Engineer: The target is a carrier domain-containing protein from Pseudomonadota.

Target sequence: MTEDEIRAAVLAALTGVAPDIEDETVDPATPFRDQFDFDSMDLLNFAIALHRSLGVEIPEIDYPKVASLEGCLGYLSGKLQDA

Starting binder: SPRAYYEELFEILIEAAAELGYDSEILEEHYEEFREYFVDYLERNADLVEEIGEDMSDERLVLVLMYDLEKLIEEVKEEEAAEQ

In silico complex, binder last:
């Protein structure tokens, strides 16, 4: 998958967890919880949504790595390359 | 009781945080404060916690809650820096 395809999947999963984000520009370097209301239950649901859409299982120990758009792109591109 | 279980989850969370290298002095100094926060949080989200517990071990669940604990630790560090 290209980076643009991964970014689109991440943004779709974010919107699924927090629909109000759909109209917002997401700053890639800022953690989600610093840009909008996003707690641990939101992060759990987000990780589940990514697993559903991309087939990448994200262990809970790795959740800090996917708590920002930039982190998601790095983590998911690495996992999808190794597949 | 549900509260006793939530207190057990908090103890597992703190132990896991210490093992992962989070600041143990802050964890000790603010133990009761963090305990009240997380027990109250889990009580407010009891239905979700029960649903999650069907598919996830306590050890995995506390790793999810670690995301919120990290924020609390950051807030304490910011407060301490501002007092300097």
């Amino acid at each position: 998958m290209t980076e643009d395809e991964i970014r689109a999947a991440v943004l779709a999963a974010l919107t699924g967890v927090a629909p109000d984000i759909e109209d917002e520009t997401v700053d890639p370097a800022t953690p989600f919880r610093d840009q909008f209301d996003f707690d641990s239950m939101d992060l759990l649901n987000f990780a589940i949504a990514l697993h559903r859409s991309l087939g990448v299982e994200i262990p809970e120990i790795d959740y800090p790595k996917v708590a920002s758009l930039e982190g998601c792109l790095g983590y998911l591109s690495g996992k999808l390359q190794d597949a | 009781s549900p509260r006793a279980y939530y207190e057990e989850l908090f103890e597992i969370l703190i132990e896991a945080a210490a093992e992962l290298g989070y600041d143990s002095e802050i964890l000790e100094e603010h133990y009761e404060e963090f305990r009240e926060y997380f027990v109250d949080y889990l009580e407010r989200n009891a239905d979700l916690v029960e649903e999650i517990g069907e598919d996830m071990s306590d050890e995995r669940l506390v790793l999810v809650l670690m995301y919120d604990l990290e924020k609390l630790i950051e807030e304490v560090k910011e407060e301490e820096a501002a007092e300097q």

Analyst: Every structure and binding effect here is a computational prediction, not a measurement.

Engineer: Do the binder replacements Y41F and E78A improve binding to the target?

Analyst: Yes, predicted binding improves greatly, and this becomes the baseline. Binder F41 gives up tyrosine's hydrogen bond to target D39 but rests against D39 and M41, and binder N45 now meets that methionine too. A less polar ring may suit this greasy neighbour. Position 78 has no stable contact before or after, though its contribution can't be separated.

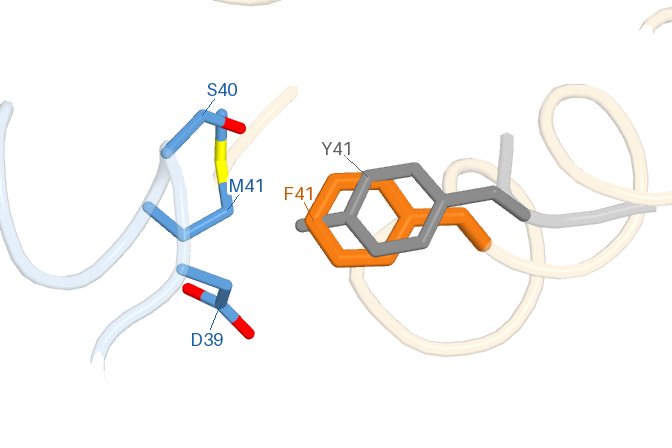
Y41F beside target D39, S40 and M41, with the old side chain gray, the new one orange and target residues blue. Each close-up shows one of several predicted models, with close polar atoms joined by dashes; the text counts only contacts that most of the models share.

Engineer: Explain what N45R, L48R and R60L do to binding.

Analyst: They severely impair predicted binding, leaving no reliable pose. In the baseline, binder N45 and L48 touch target M41, and binder R60 forms a salt bridge with target E60. Surrounding methionine with charges while removing that bridge may be costly.

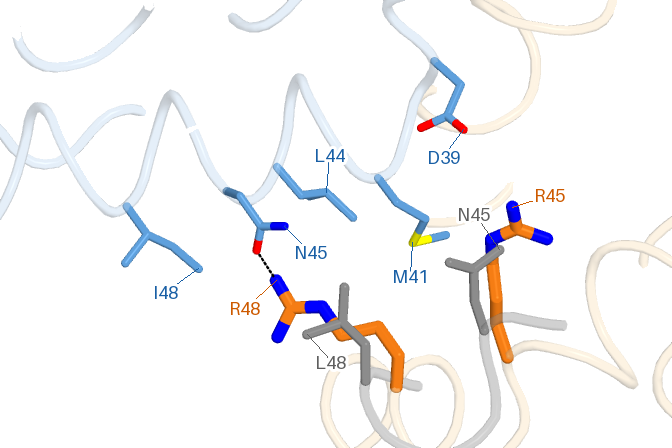
L48R and N45R near target M41, L44 and N45.

Engineer: If we make F41I, N45D, L63Q and Y67W, do we lose affinity?

Analyst: Yes, predicted affinity falls sharply. Binder I41 loses target D39, and Q63 only grazes target E60. Target M41 keeps contact with binder position 45 but trades binder L48 for L42. The larger W67 adds target F38, apparently without making up for the lost packing.

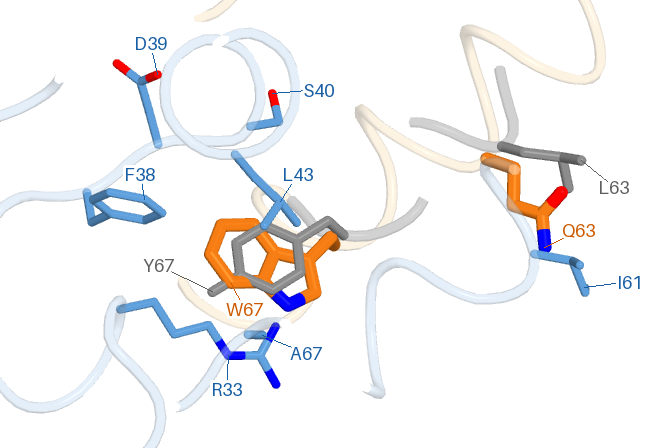
Y67W and L63Q with target R33, F38, L43 and I61.

Engineer: Would F41Y and E70L make the binder better?

Analyst: Probably not; it looks much worse, with no dependable predicted pose. The hydroxyl returns beside target D39 and M41, and leucine cannot keep binder E70's salt bridge to target R33. Either could hurt.

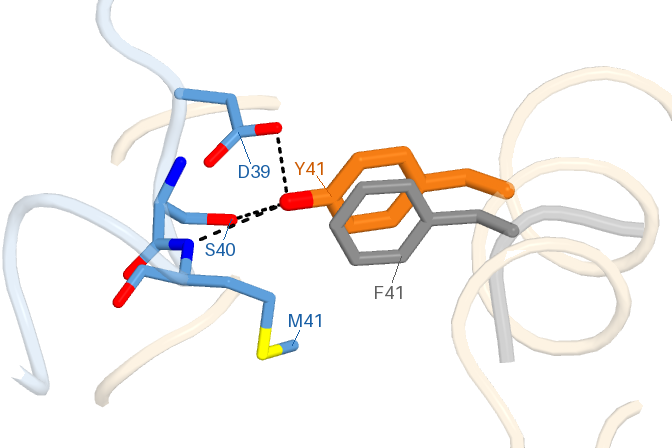
F41Y beside target D39, S40 and M41.

Engineer: Do N45V and L48F improve binding?

Analyst: No, modelled binding is far worse, and the binder's placement is uncertain. Both original residues touch target M41. Extra hydrophobicity is apparently not enough: phenylalanine may crowd the site, and valine suits helices poorly.

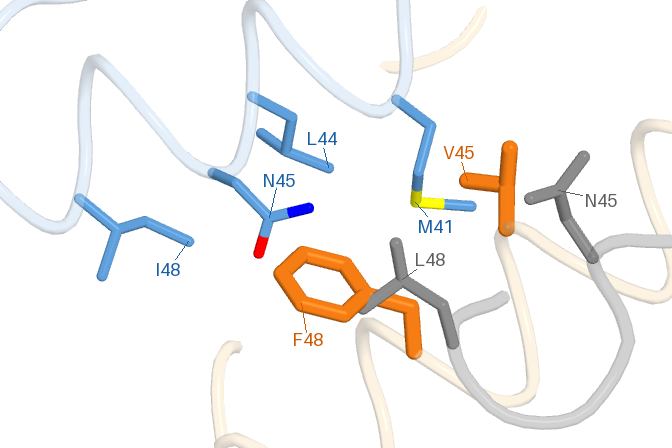
L48F and N45V near target M41 and L44.

Engineer: Explain what N45Y, Y67D, D68S and E70L do.

Analyst: They greatly weaken computed binding, and no clear pose emerges. Baseline Y67 lies against target R33, D39, S40, L43 and A67, while binder D68 hydrogen-bonds to target S40's side chain and backbone. This step removes both the ring and that carboxylate, drops the charge paired with target R33 and adds bulk by target M41, so there are several plausible causes.

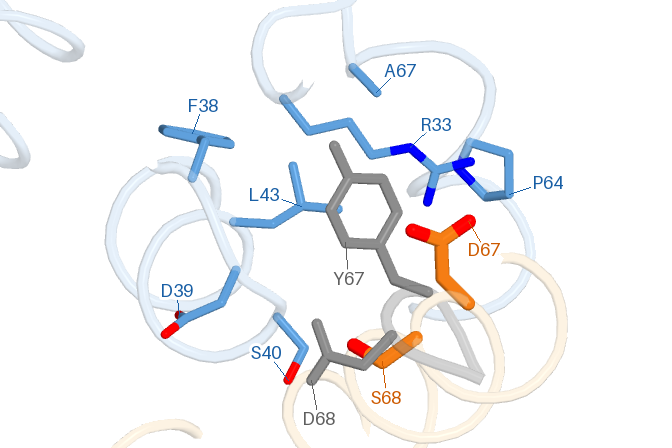
Y67D and D68S overlaid on the earlier pose, with target R33, D39, S40 and L43.

Engineer: If we make F41V, D68L and E70D, do we lose affinity?

Analyst: Yes, expected affinity drops steeply, with no trustworthy pose. Valine offers target M41 less surface, leucine's side chain cannot hydrogen-bond to target S40, and aspartate has less reach toward target R33. Any of these could contribute.

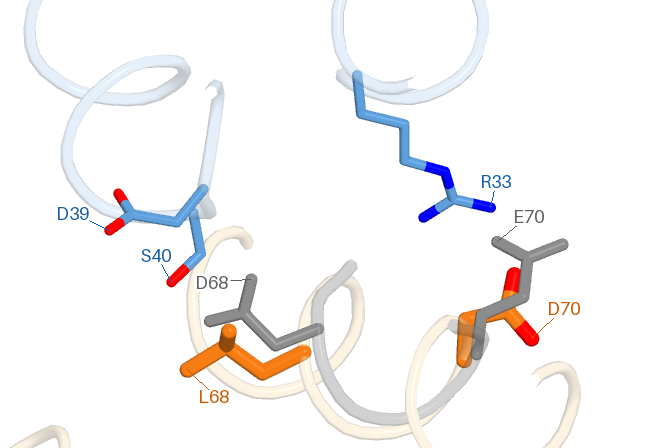
E70D and D68L placed on the earlier pose, near target R33, D39 and S40.

Engineer: Would R60K, V64I, Y67W and K71D make the binder better?

Analyst: Probably not; the prediction is much worse. Binder I64 and L48 gain target L44, and W67 gains target F38. However, K60 loses the salt bridge to target E60, and D71 loses the one baseline K71 makes with target D34. Charge pairing may matter more than added packing.

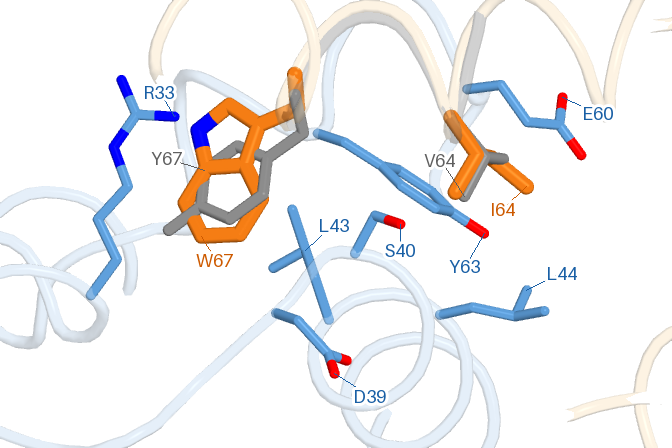
Y67W and V64I among target R33, S40, L44 and Y63.

Engineer: Do L63F and Y67D improve binding?

Analyst: No, they make predicted binding far worse and leave the pose unresolved. Binder L63, which touches target E60, becomes bulkier. Aspartate at 67 replaces a broadly packed ring with a negative charge that target D39 may repel.

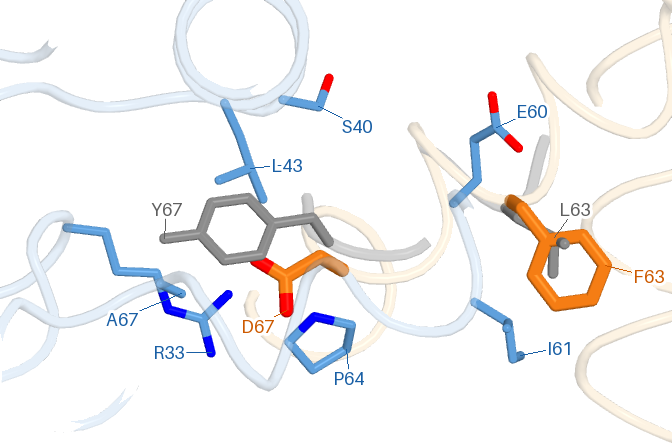
Y67D and L63F superimposed on the earlier pose, with target R33, L43, E60 and I61.

Engineer: Explain what P2R, I52A and Y67F do to binding.

Analyst: They impair it in the prediction. Binder position 2 has no steady contact either way. A52 nearly loses target L44, while binder L48 gains target N45. F67 keeps the backbone hydrogen bond to target R33 and trades target A67 for F38. Lost packing may be responsible, but no replacement is isolated.

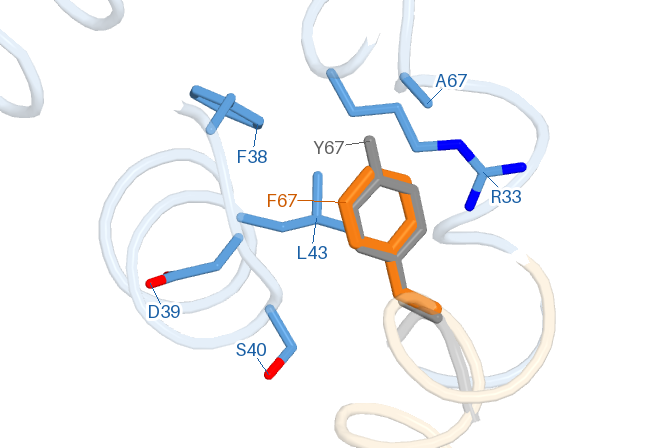
Y67F with target R33, F38, L43 and A67.

Engineer: If we make R60N and V64S, do we lose affinity?

Analyst: Yes, computed affinity falls heavily, without a convincing pose. Asparagine cannot form the salt bridge to target E60, and small, polar serine probably fills valine's place against target S40, E60 and Y63 poorly.

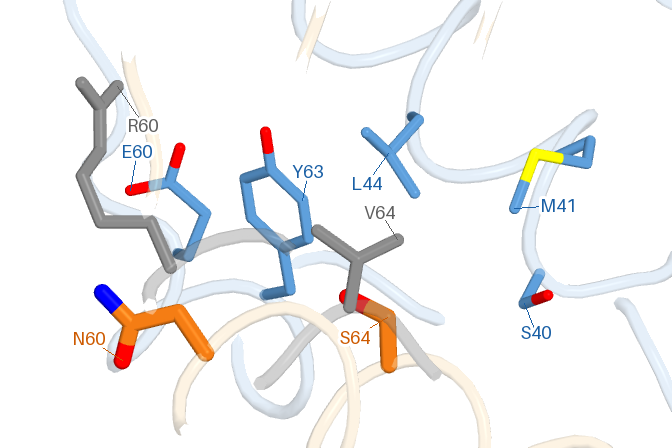
V64S and R60N near target S40, E60 and Y63.

Engineer: Would M56Y, D68T and K71Y make the binder better?

Analyst: Probably not; it looks far worse, and the modelled placement is unreliable. The binder's loop residue M56, which touches target E60, becomes a rigid ring. Threonine may not reproduce the hydrogen bonds to target S40, and tyrosine lacks lysine's charge for target D34.

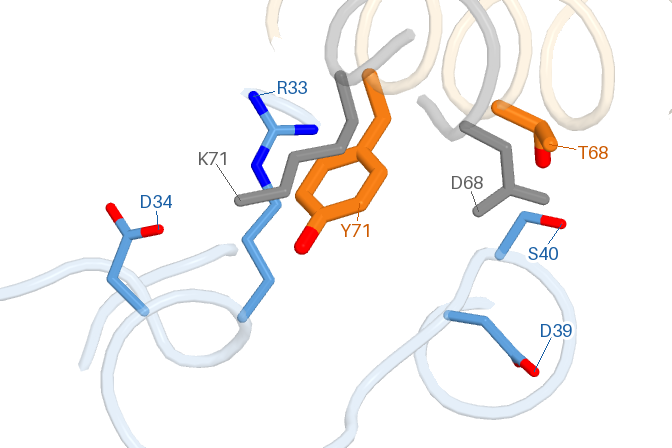
K71Y and D68T overlaid on the earlier pose, beside target R33, D34 and S40.

Engineer: Do L48D, M56K, R60N and Y67K improve binding?

Analyst: No, predicted binding is much worse, with no settled pose. Charges replace the leucine against target M41 and the ring against target L43, probably spoiling both patches. Binder K56 might in principle pair with target E60, but R60's existing bridge is sacrificed.

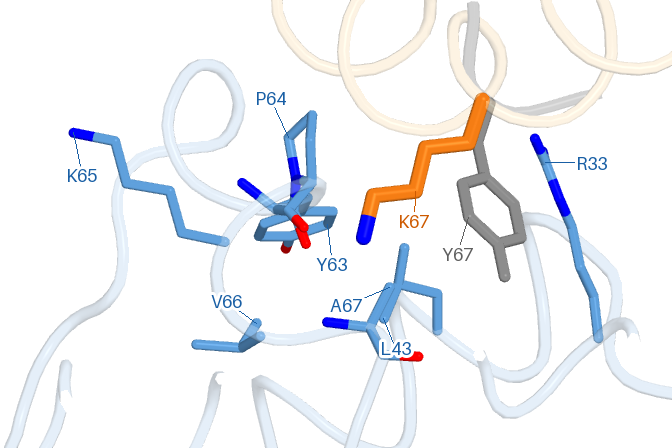
Y67K placed on the earlier pose, near target R33, L43 and A67.

Engineer: Explain what N45H, Y67F, E70D and V76A do.

Analyst: They enhance predicted binding, and all enter the baseline. Binder H45 keeps target M41, F67 adds target F38 while retaining tyrosine's contacts, and L63 gains target I61. Broader hydrophobic packing may outweigh D70 losing the bridge to target R33 and binder E74 approaching the like-charged target D34. Position 76 makes no lasting contact. Y67F also appears in an earlier losing step, so it doesn't guarantee a gain.

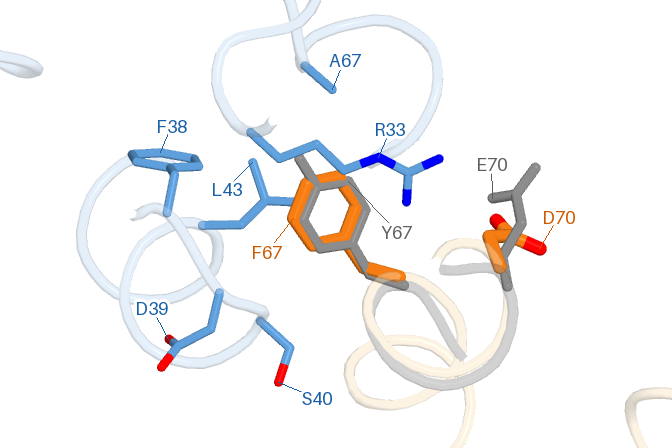
Y67F and E70D with target R33, F38, L43 and A67.

Engineer: If we make L20F, H45N and D68A, do we lose affinity?

Analyst: Yes, the predicted loss is large, and the pose is uncertain. Binder L20 has no stable target contact, and asparagine at 45 touches target M41 in the previous baseline. That makes losing D68's hydrogen bonds to target S40 the main suspect, though unproven.

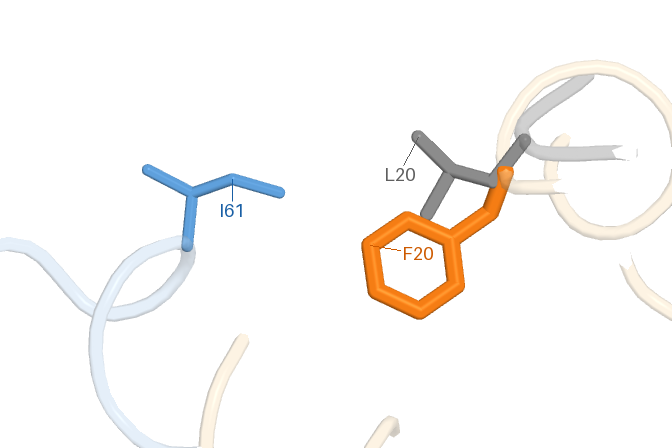
L20F superimposed on the earlier pose, with target I61.

Engineer: Would F41H, L65S and D70Q make the binder better?

Analyst: Probably not; it looks much worse, with no credible computed pose. Histidine puts a more polar ring by target D39 and M41. Binder L65 only brushes target S40 and M41, as D70 does target R33, but serine might also loosen the binder's own packing.

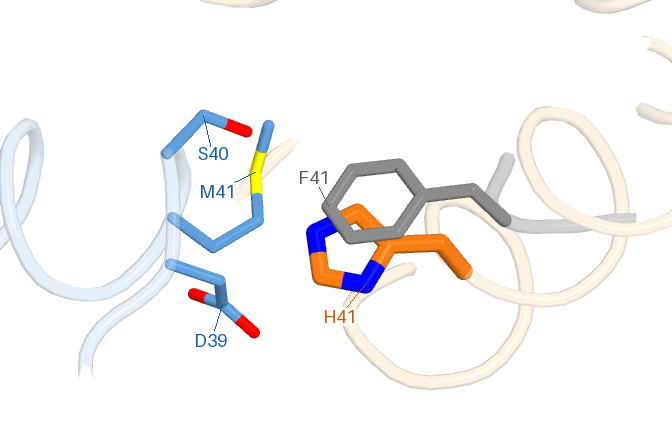
F41H beside target D39, S40 and M41.

Engineer: Do H30Y and M56L improve binding?

Analyst: No, they make modelled binding worse. Binder position 30 still has no steady contact, and L56 touches target E60 as methionine does. The contacts don't explain this decline.

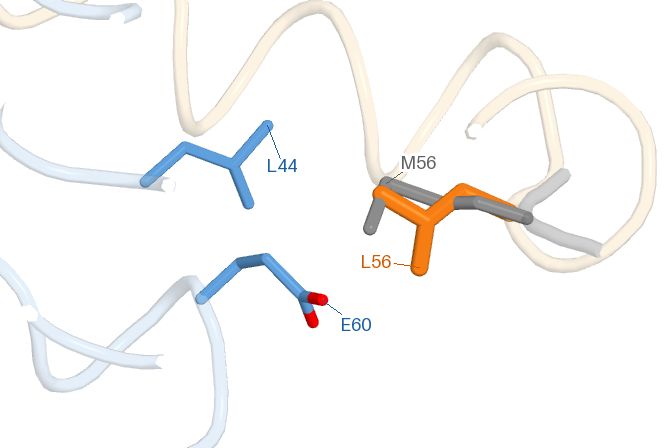
M56L near target L44 and E60.

Engineer: Explain what L63M, D68Y and K71Q do.

Analyst: They strongly impair expected binding, leaving the placement in doubt. Baseline L63 rests on target E60 and I61, while binder K71 now only skims target R33. Bulky tyrosine probably disrupts D68's hydrogen bonds to target S40, though the other replacements may contribute.

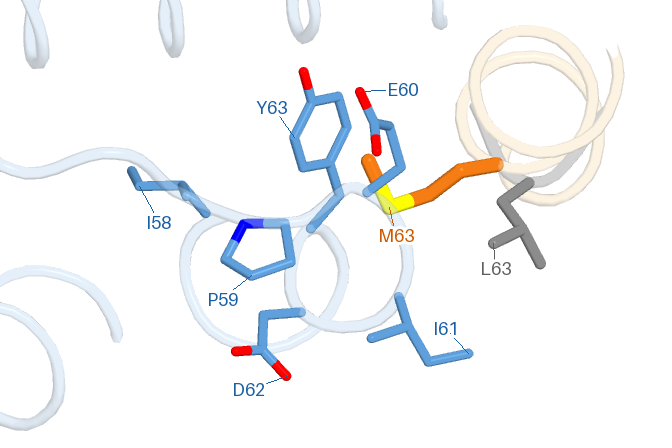
L63M overlaid on the earlier pose, near target E60 and I61.

Engineer: If we make L48Q, I52A and M66I, do we lose affinity?

Analyst: No, we gain predicted affinity, and this becomes the baseline. Binder Q48 keeps target M41, A52 scarcely reaches target L44, and position 66 still lacks a stable contact. Elsewhere, binder M56 leaves target E60, while D70 forms a salt bridge with target R33. That bridge may offset the lost packing, but no single replacement can be credited.

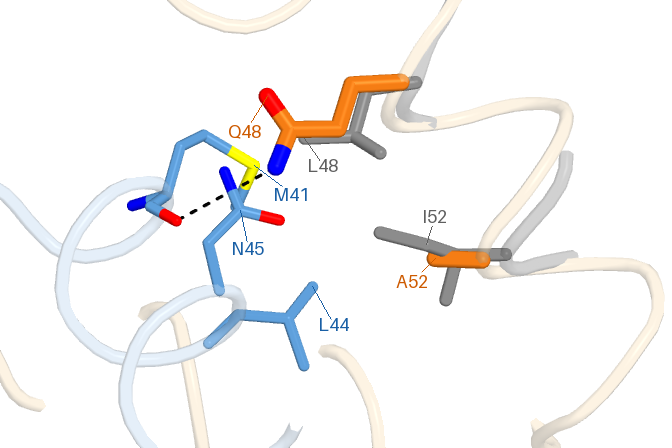
L48Q and I52A beside target M41, L44 and N45.

Engineer: Which design is best overall?

Analyst: This one, predicted to bind far better than the start, with a confidently modelled interface. It carries Y41F, N45H, L48Q, I52A, M66I, Y67F, E70D, V76A and E78A.

Its sequence: SPRAYYEELFEILIEAAAELGYDSEILEEHYEEFREYFVDFLERHADQVEEAGEDMSDERLVLVLIFDLDKLIEEAKAEEAAEQ

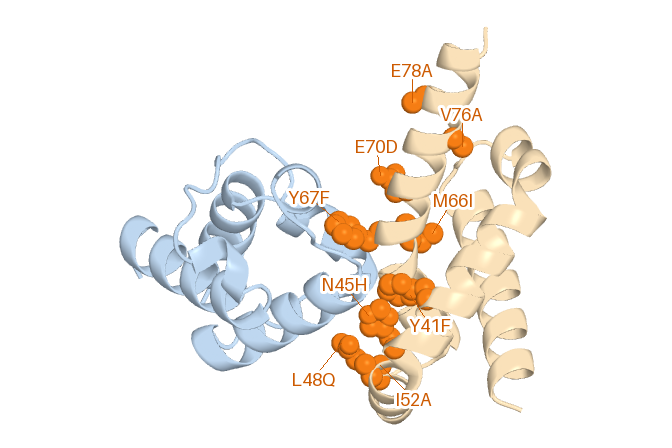
The whole final complex, with the target pale blue, the binder pale orange and side chains that differ from the start as orange spheres.

Engineer: What does this target want from a binder?

Analyst: The replacements come in groups, so individual preferences are inferred. On the binder's third helix, the predictions favor phenylalanine or tyrosine at 67 against target R33 and L43, and aspartate at 68 to hydrogen-bond with target S40. They favor modest hydrophobic side chains, L63 and V64, against target E60, I61 and Y63. Complementary charges flank these: binder R60 for target E60, an acid at 70 for target R33, and K71 for target D34. On the second helix, they favor F41 against target M41, with neutral polar residues such as H45 and Q48 accepted alongside.

They disfavor designs that replace binder D68 or R60, put a charge or tryptophan at 67, swap out F41, or bring charged side chains against target M41.